Binder edits against an archaeal EF1B exchange domain

A phenylalanine on a short loop between two strands is the most distinctive residue of this site. It belongs to the target, a protein from Candidatus Naiadarchaeales containing the guanine nucleotide exchange domain of translation elongation factor EF1B beta/delta.

Target sequence: MGKVVLIYSIKPESQETSLNEVAAQLKKMPYFTNLEIKPFMFGMNQILVTFMIEDKVQATGIETIENGIEKIPGVGSVTQEAMTLL

Starting binder, a helical miniprotein of 74 residues: SSKKEKLEAARKDFIKEVVAALKKSGATSEEEIQKIFRRVLSEVMAKYGIPNIADFLNHFTENDYKTVLDLVRQ

Folding the sequences together gives this model.
Amino acid sequence: MGKVVLIYSIKPESQETSLNEVAAQLKKMPYFTNLEIKPFMFGMNQILVTFMIEDKVQATGIETIENGIEKIPGVGSVTQEAMTLL
Amino acid sequence: SSKKEKLEAARKDFIKEVVAALKKSGATSEEEIQKIFRRVLSEVMAKYGIPNIADFLNHFTENDYKTVLDLVRQ
Repeated sequence: MGKVVLIYSIKPESQETSLNEVAAQLKKMPYFTNLEIKPFMFGMNQILVTFMIEDKVQATGIETIENGIEKIPGVGSVTQEAMTLL
Repeated sequence: SSKKEKLEAARKDFIKEVVAALKKSGATSEEEIQKIFRRVLSEVMAKYGIPNIADFLNHFTENDYKTVLDLVRQ
């Protein structure tokens, strides 16, 4: 029954960071569902990325997701925006 | 000064500098306004030695952003 939907906000490290390239790496990650590149603030964009994991592996799944995102070149910050049990 | 104090000082300076730049330019198009945002972001980050734009932007609230936009649209 239990699935967990996780939404992260990803902001670039610099104005020169290619969010299209970051998005390409995110799409390769385990548990990836969807993403959107959208305006954030002061002419900068962010990525809102959604992952879905089985509740029974929630702790391991979250660790895998967060560590994987942090390894992508050009990622400046990763913020969990939502965690929703289905 | 601490990283938090540096980011706060930079935030205040950015709001002041971007409002001044927008008023001086008379920019009304979204493209021109966005160019000014990006330029002042770079200048303030360099001035305060801030290497990661995400750290800087995370220090702003939606109220800060709205305030700047409201001042542009007076």

Nothing here is measured in a laboratory: every structure and every effect on binding is a computed prediction. Each variant is made from, and compared with, the best design so far, called the reference.

1. Q: Binder Ile53, in helix 3, forms a backbone hydrogen bond with target Glu13 and rests against Glu13, Ser14, Gln15 and Met44. With isoleucine 53 to leucine, would predicted binding get stronger? A: No, it would stay about the same, and the edit is not kept. Leucine holds the hydrogen bond and most of the packing, suggesting that a similar aliphatic side chain can serve. Binder Ala54 gains a backbone bond to target Pro12, while binder Gln34 loses its bond to target Gly43.

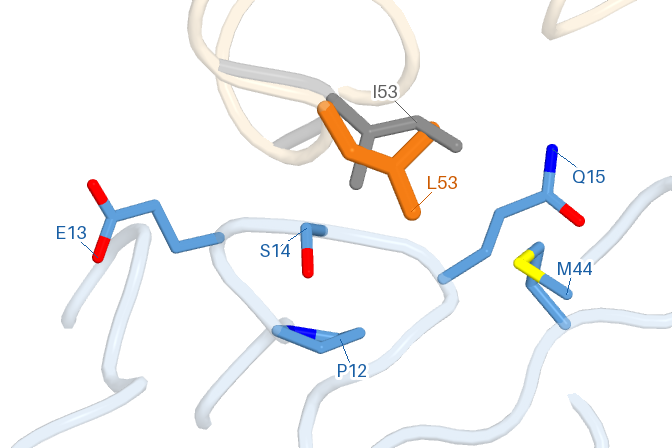
Isoleucine 53 to leucine, with the old side chain gray, the new one orange, and target residues including Glu13, Gln15 and Met44 blue. Throughout, dashed lines are the polar contacts of just the one model drawn; a bond that most other predictions lack is treated as absent in the text.

2. Q: Binder Tyr65, in helix 4, lies against target Met41 and Phe42. What is the expected effect of tyrosine 65 to glutamate? A: It is expected to enhance binding, and this variant becomes the reference. Glutamate gives up Met41 but still touches Phe42 and now hydrogen-bonds to its backbone. That bond plausibly outweighs both the lost ring contact and the loss of binder Gln34's bond to target Gly43.

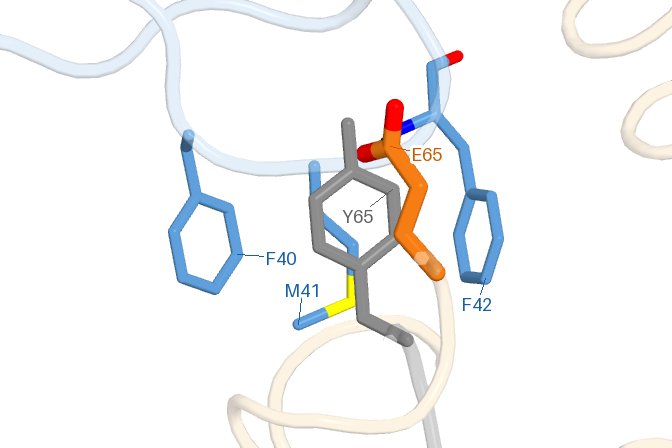
Tyrosine 65 to glutamate, beside target Phe40, Met41 and Phe42.

3. Q: Binder Leu57, in helix 3, nestles against target Phe40 and Met44. Should leucine 57 to arginine be considered a downgrade? A: Yes, a large predicted downgrade. The binder cannot be placed reliably, so its new contacts are unknown. A long, charged side chain probably suits this nonpolar patch poorly.

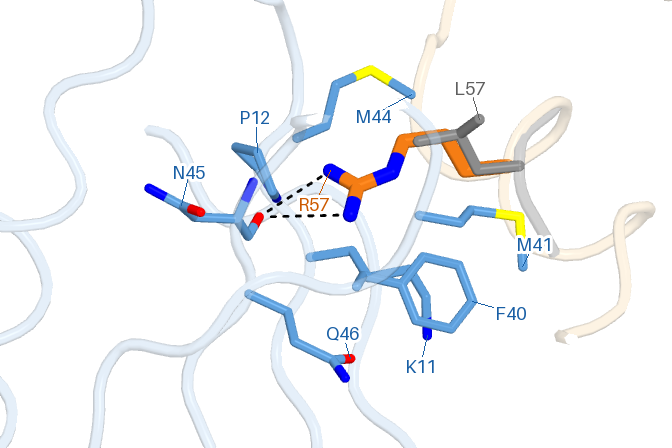
Leucine 57 to arginine, with target residues including Lys11, Phe40 and Met44.

4. Q: Binder Phe37, in helix 2, touches target Phe42. If the binder carried phenylalanine 37 to tryptophan, would predicted binding strengthen? A: No, it would weaken instead. Tryptophan keeps Phe42 and reaches target Gly43, and binder Arg38 adds a hydrogen bond to target Gln15. These gains do not explain the decline, though the larger ring may fit less comfortably.

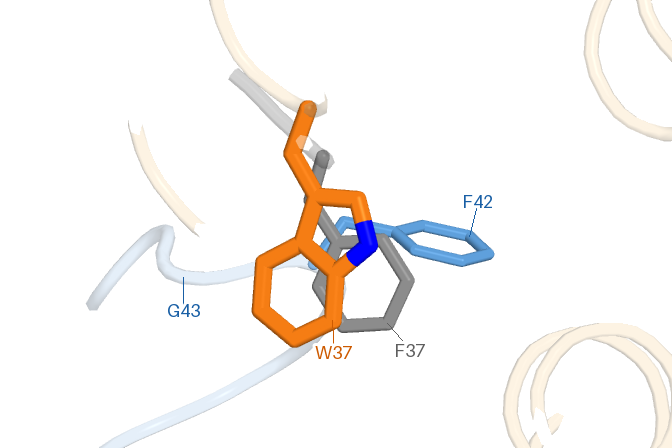
Phenylalanine 37 to tryptophan, beside target Phe42 and Gly43.

5. Q: Binder Glu65 touches target Phe42 and bonds to its backbone. What should glutamate 65 to proline do to binding? A: It is expected to diminish binding greatly. Proline makes no lasting contact with the target, and new contacts elsewhere, such as binder Leu57 with target Phe42, do not compensate. Its side chain cannot supply the hydrogen bond and may also distort helix 4.

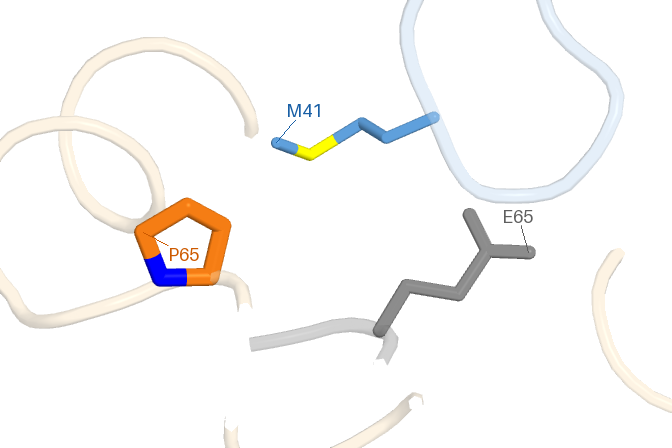
Glutamate 65 to proline near target Met41, with the old binder laid onto the new pose.

6. Q: Binder Pro51, in a loop, only grazes target Glu13. Is proline 51 to serine a downgrade from the reference? A: No, it is predicted to be essentially a lateral move, and the reference stands. Serine brushes Glu13 just as lightly, so this side chain probably contributes little to the interface.

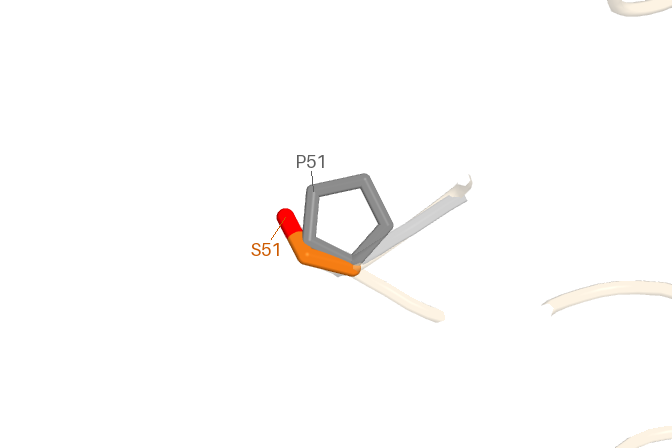
Proline 51 to serine, with no target residue near enough to be drawn.

7. Q: Binder Leu57 sits against target Phe40 and Met44. Would leucine 57 to histidine make modelled binding stronger? A: No, it would weaken sharply. Histidine still touches both residues, while binder Asn58 stops packing against target Lys11. Taken with the arginine result, this suggests that the patch needs a nonpolar partner, and that contact alone is not enough.

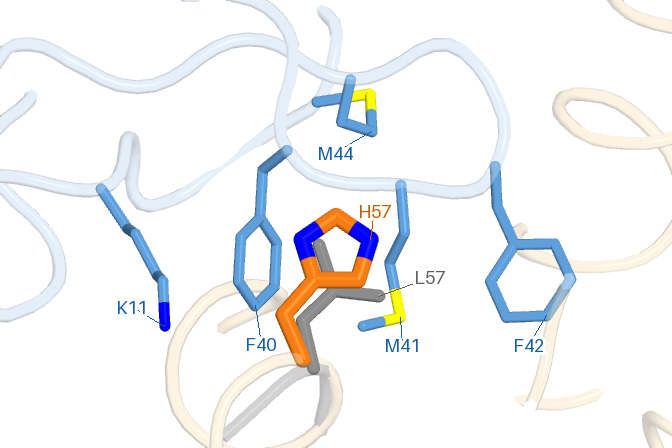
Leucine 57 to histidine, with target residues including Lys11, Phe40 and Met44.

8. Q: Binder Phe60, in the loop after helix 3, leans on target Met41 and Phe42. What effect is expected from phenylalanine 60 to arginine? A: Binding is expected to fall steeply. Arginine touches target Phe40 and Met41 but leaves Phe42, and binder Ile53 and Leu57 both lose target Met44. The aromatic ring likely helps seat this whole hydrophobic cluster.

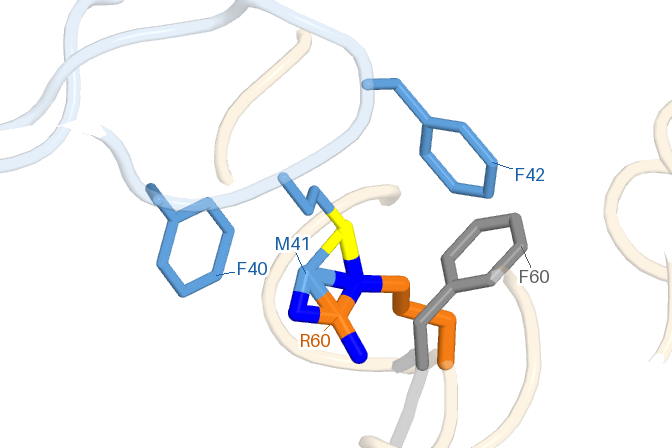
Phenylalanine 60 to arginine, beside target Phe40, Met41 and Phe42.

9. Q: Binder Gln34, in helix 2, rests against target Gly43. Does glutamine 34 to asparagine count as a downgrade? A: No, it is a predicted upgrade, and it joins Glu65 in the new reference. Asparagine still touches Gly43, and binder Arg38 now settles against target Gly43 and Met44. The shorter amide may leave room for that arginine, one helical turn away, to approach the target loop.

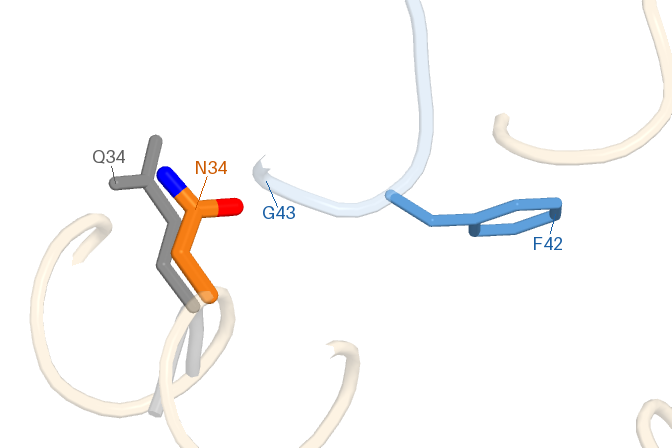
Glutamine 34 to asparagine, beside target Phe42 and Gly43.

10. Q: Binder Ser42, in helix 2, hydrogen-bonds to target Gln15. With serine 42 to glutamine, would predicted binding get stronger? A: No, it would stay about the same, so serine remains. Glutamine loses the bond and only skims Gln15. The bond seems to be worth little, perhaps because water can replace it.

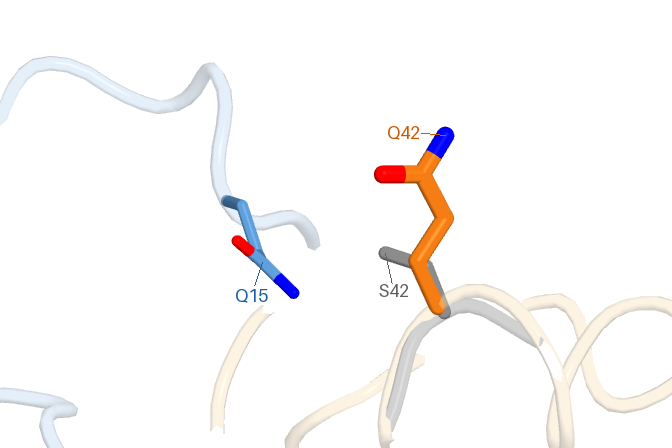
Serine 42 to glutamine, beside target Gln15.

11. Q: Binder Ile53 contacts target Glu13, Ser14, Gln15 and Met44. What is the expected effect of isoleucine 53 to glutamine? A: It is expected to diminish binding. The backbone bond to Glu13 survives, but the packing shrinks to Ser14 alone, and binder Arg38 no longer lies against target Gly43. A flexible polar side chain probably fills this hollow less well than isoleucine or leucine.

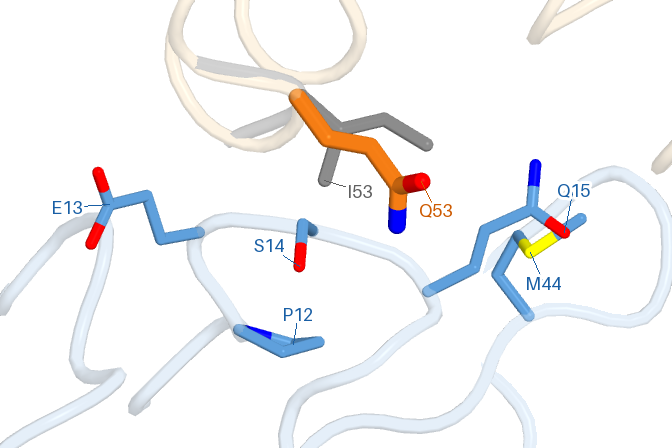
Isoleucine 53 to glutamine, with target Pro12 through Gln15 and Met44.

12. Q: Binder Asp64, early in helix 4, has only glancing contact with target Phe42. Should aspartate 64 to tyrosine be considered a downgrade? A: Yes, a large one in the prediction. Tyrosine does lie against Phe42, but binder Arg38 moves its hydrogen bond from the backbone of target Gly43 to that of Phe42 and stops packing against Gly43 and Met44. The added ring may disturb how the target loop is held.

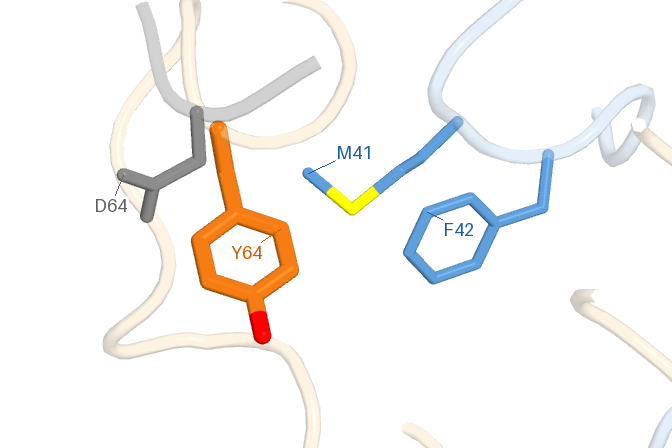
Aspartate 64 to tyrosine, beside target Met41 and Phe42.

13. Q: Binder Asp64 scarcely reaches target Phe42. If the binder carried aspartate 64 to threonine, would computed binding strengthen? A: No, it would weaken greatly. Threonine is equally marginal at Phe42, yet binder Arg38 loses its packing with target Gly43 and Met44, and binder Leu57 trades Met44 for Phe42. Since small and large replacements both fare badly, bulk alone is an unlikely cause. Aspartate may instead stabilize the start of helix 4, as it often does in helices.

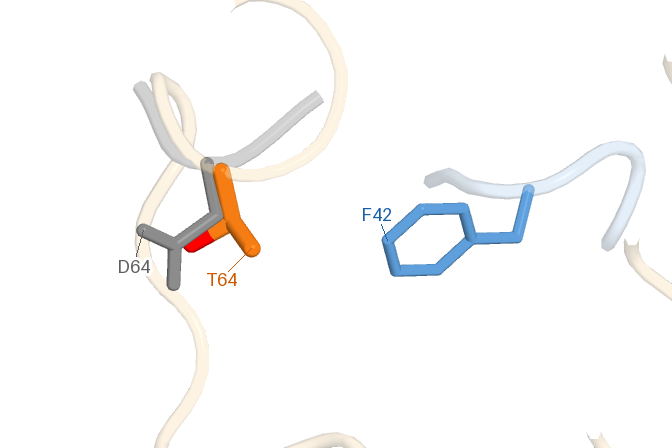
Aspartate 64 to threonine, beside target Phe42.

14. Q: Binder Phe60 meets target Met41 and Phe42. What should phenylalanine 60 to aspartate do to binding? A: It is expected to diminish binding severely. Aspartate keeps no stable hold on the target, and binder Arg38 shifts from target Gly43 to the Phe42 backbone. As with arginine at this position, a charged group appears unable to replace the ring's nonpolar surface.

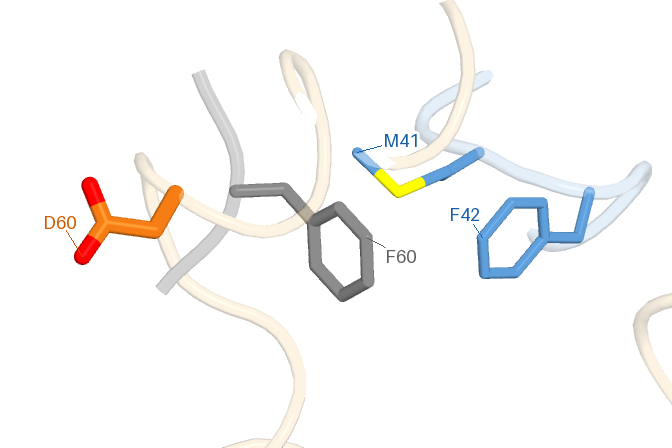
Phenylalanine 60 to aspartate, beside target Met41 and Phe42.

15. Q: Binder Ser42 shares a hydrogen bond with target Gln15. Is serine 42 to aspartate a step down from the reference? A: No, the prediction is a sideways move, and the edit is not kept. Aspartate both bonds to and lies against Gln15, while binder Ile53 loses its contact with that residue. Together with the glutamine variant, this suggests a position tolerant of different polar side chains.

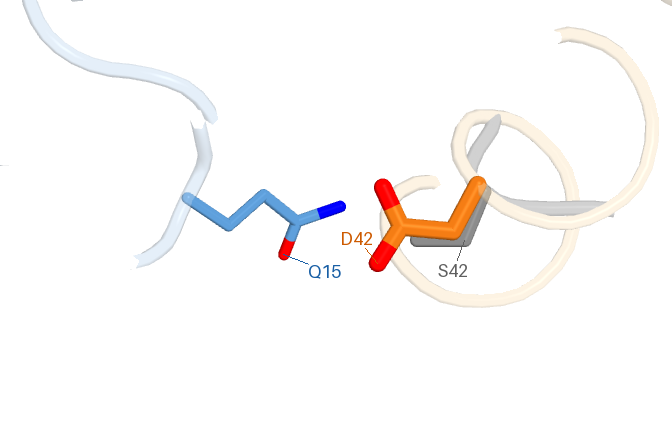
Serine 42 to aspartate, beside target Gln15.

16. Q: Binder Asn52, in the loop before helix 3, touches target Glu13 and Gly76 and hydrogen-bonds to the Gly76 backbone. Would asparagine 52 to tyrosine strengthen predicted binding? A: No, it would weaken it greatly. Tyrosine loses Gly76 and only brushes Glu13, while binder Ile53 and Ala54 lose packing with target Glu13 and Lys11, respectively. A compact amide can probably approach the target backbone in a way the large ring cannot.

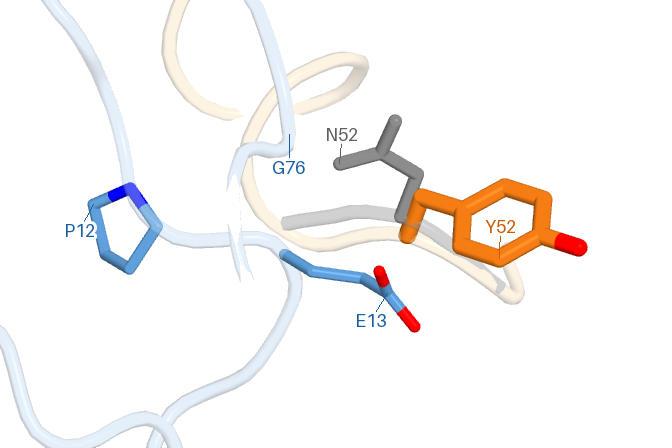
Asparagine 52 to tyrosine, beside target Pro12, Glu13 and Gly76.

17. Q: Binder Ile53 bonds backbone to backbone with target Glu13 and lies along Glu13, Ser14, Gln15 and Met44. What effect is expected from isoleucine 53 to tyrosine? A: Binding is expected to drop sharply. Tyrosine touches all those residues and target Pro12 too, but the backbone bond disappears, as does binder Asn52's bond to target Gly76. The ring likely wedges the chains apart where they need to be close.

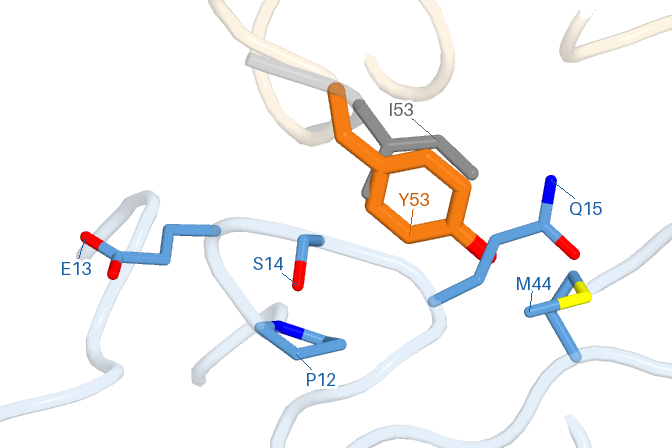
Isoleucine 53 to tyrosine, with target Pro12 through Gln15 and Met44.

The best design overall carries tyrosine 65 to glutamate and glutamine 34 to asparagine. It is predicted to bind better than the starting design, and its interface is modelled with confidence.

Final sequence: SSKKEKLEAARKDFIKEVVAALKKSGATSEEEINKIFRRVLSEVMAKYGIPNIADFLNHFTENDEKTVLDLVRQ

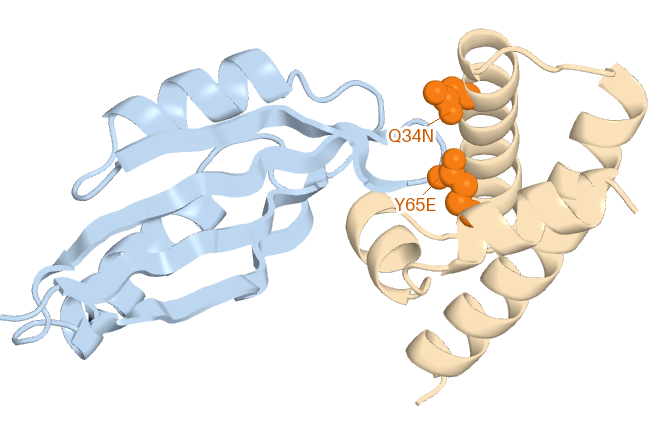
The whole final complex, with the target pale blue, the binder pale orange, and the side chains that differ from the start as orange spheres.

The predictions favor a binder that surrounds target Phe40, Met41, Phe42 and Met44 with well-fitted nonpolar side chains: leucine at binder position 57 and phenylalanine at 37 and 60. Around the same target loop, they favor binder Glu65, which bonds to the Phe42 backbone, and the short amide of binder Asn34, with binder Arg38 lying against target Gly43 and Met44.

Near target Glu13 and Gly76, they favor hydrogen bonds to the backbone, supported by asparagine at binder position 52 and isoleucine or leucine at 53. Binder Phe14, Ala54 and Asn58 also contact the target, though no variant tests them. Binder Asp64 is worth keeping despite its slight contact, whereas binder positions 42 and 51 accept the polar replacements tried.

In the binder, the predictions argue against polar or charged side chains at 53, 57 and 60, bulkier aromatic rings at 37, 52, 53 and 64, threonine at 64, and proline at 65.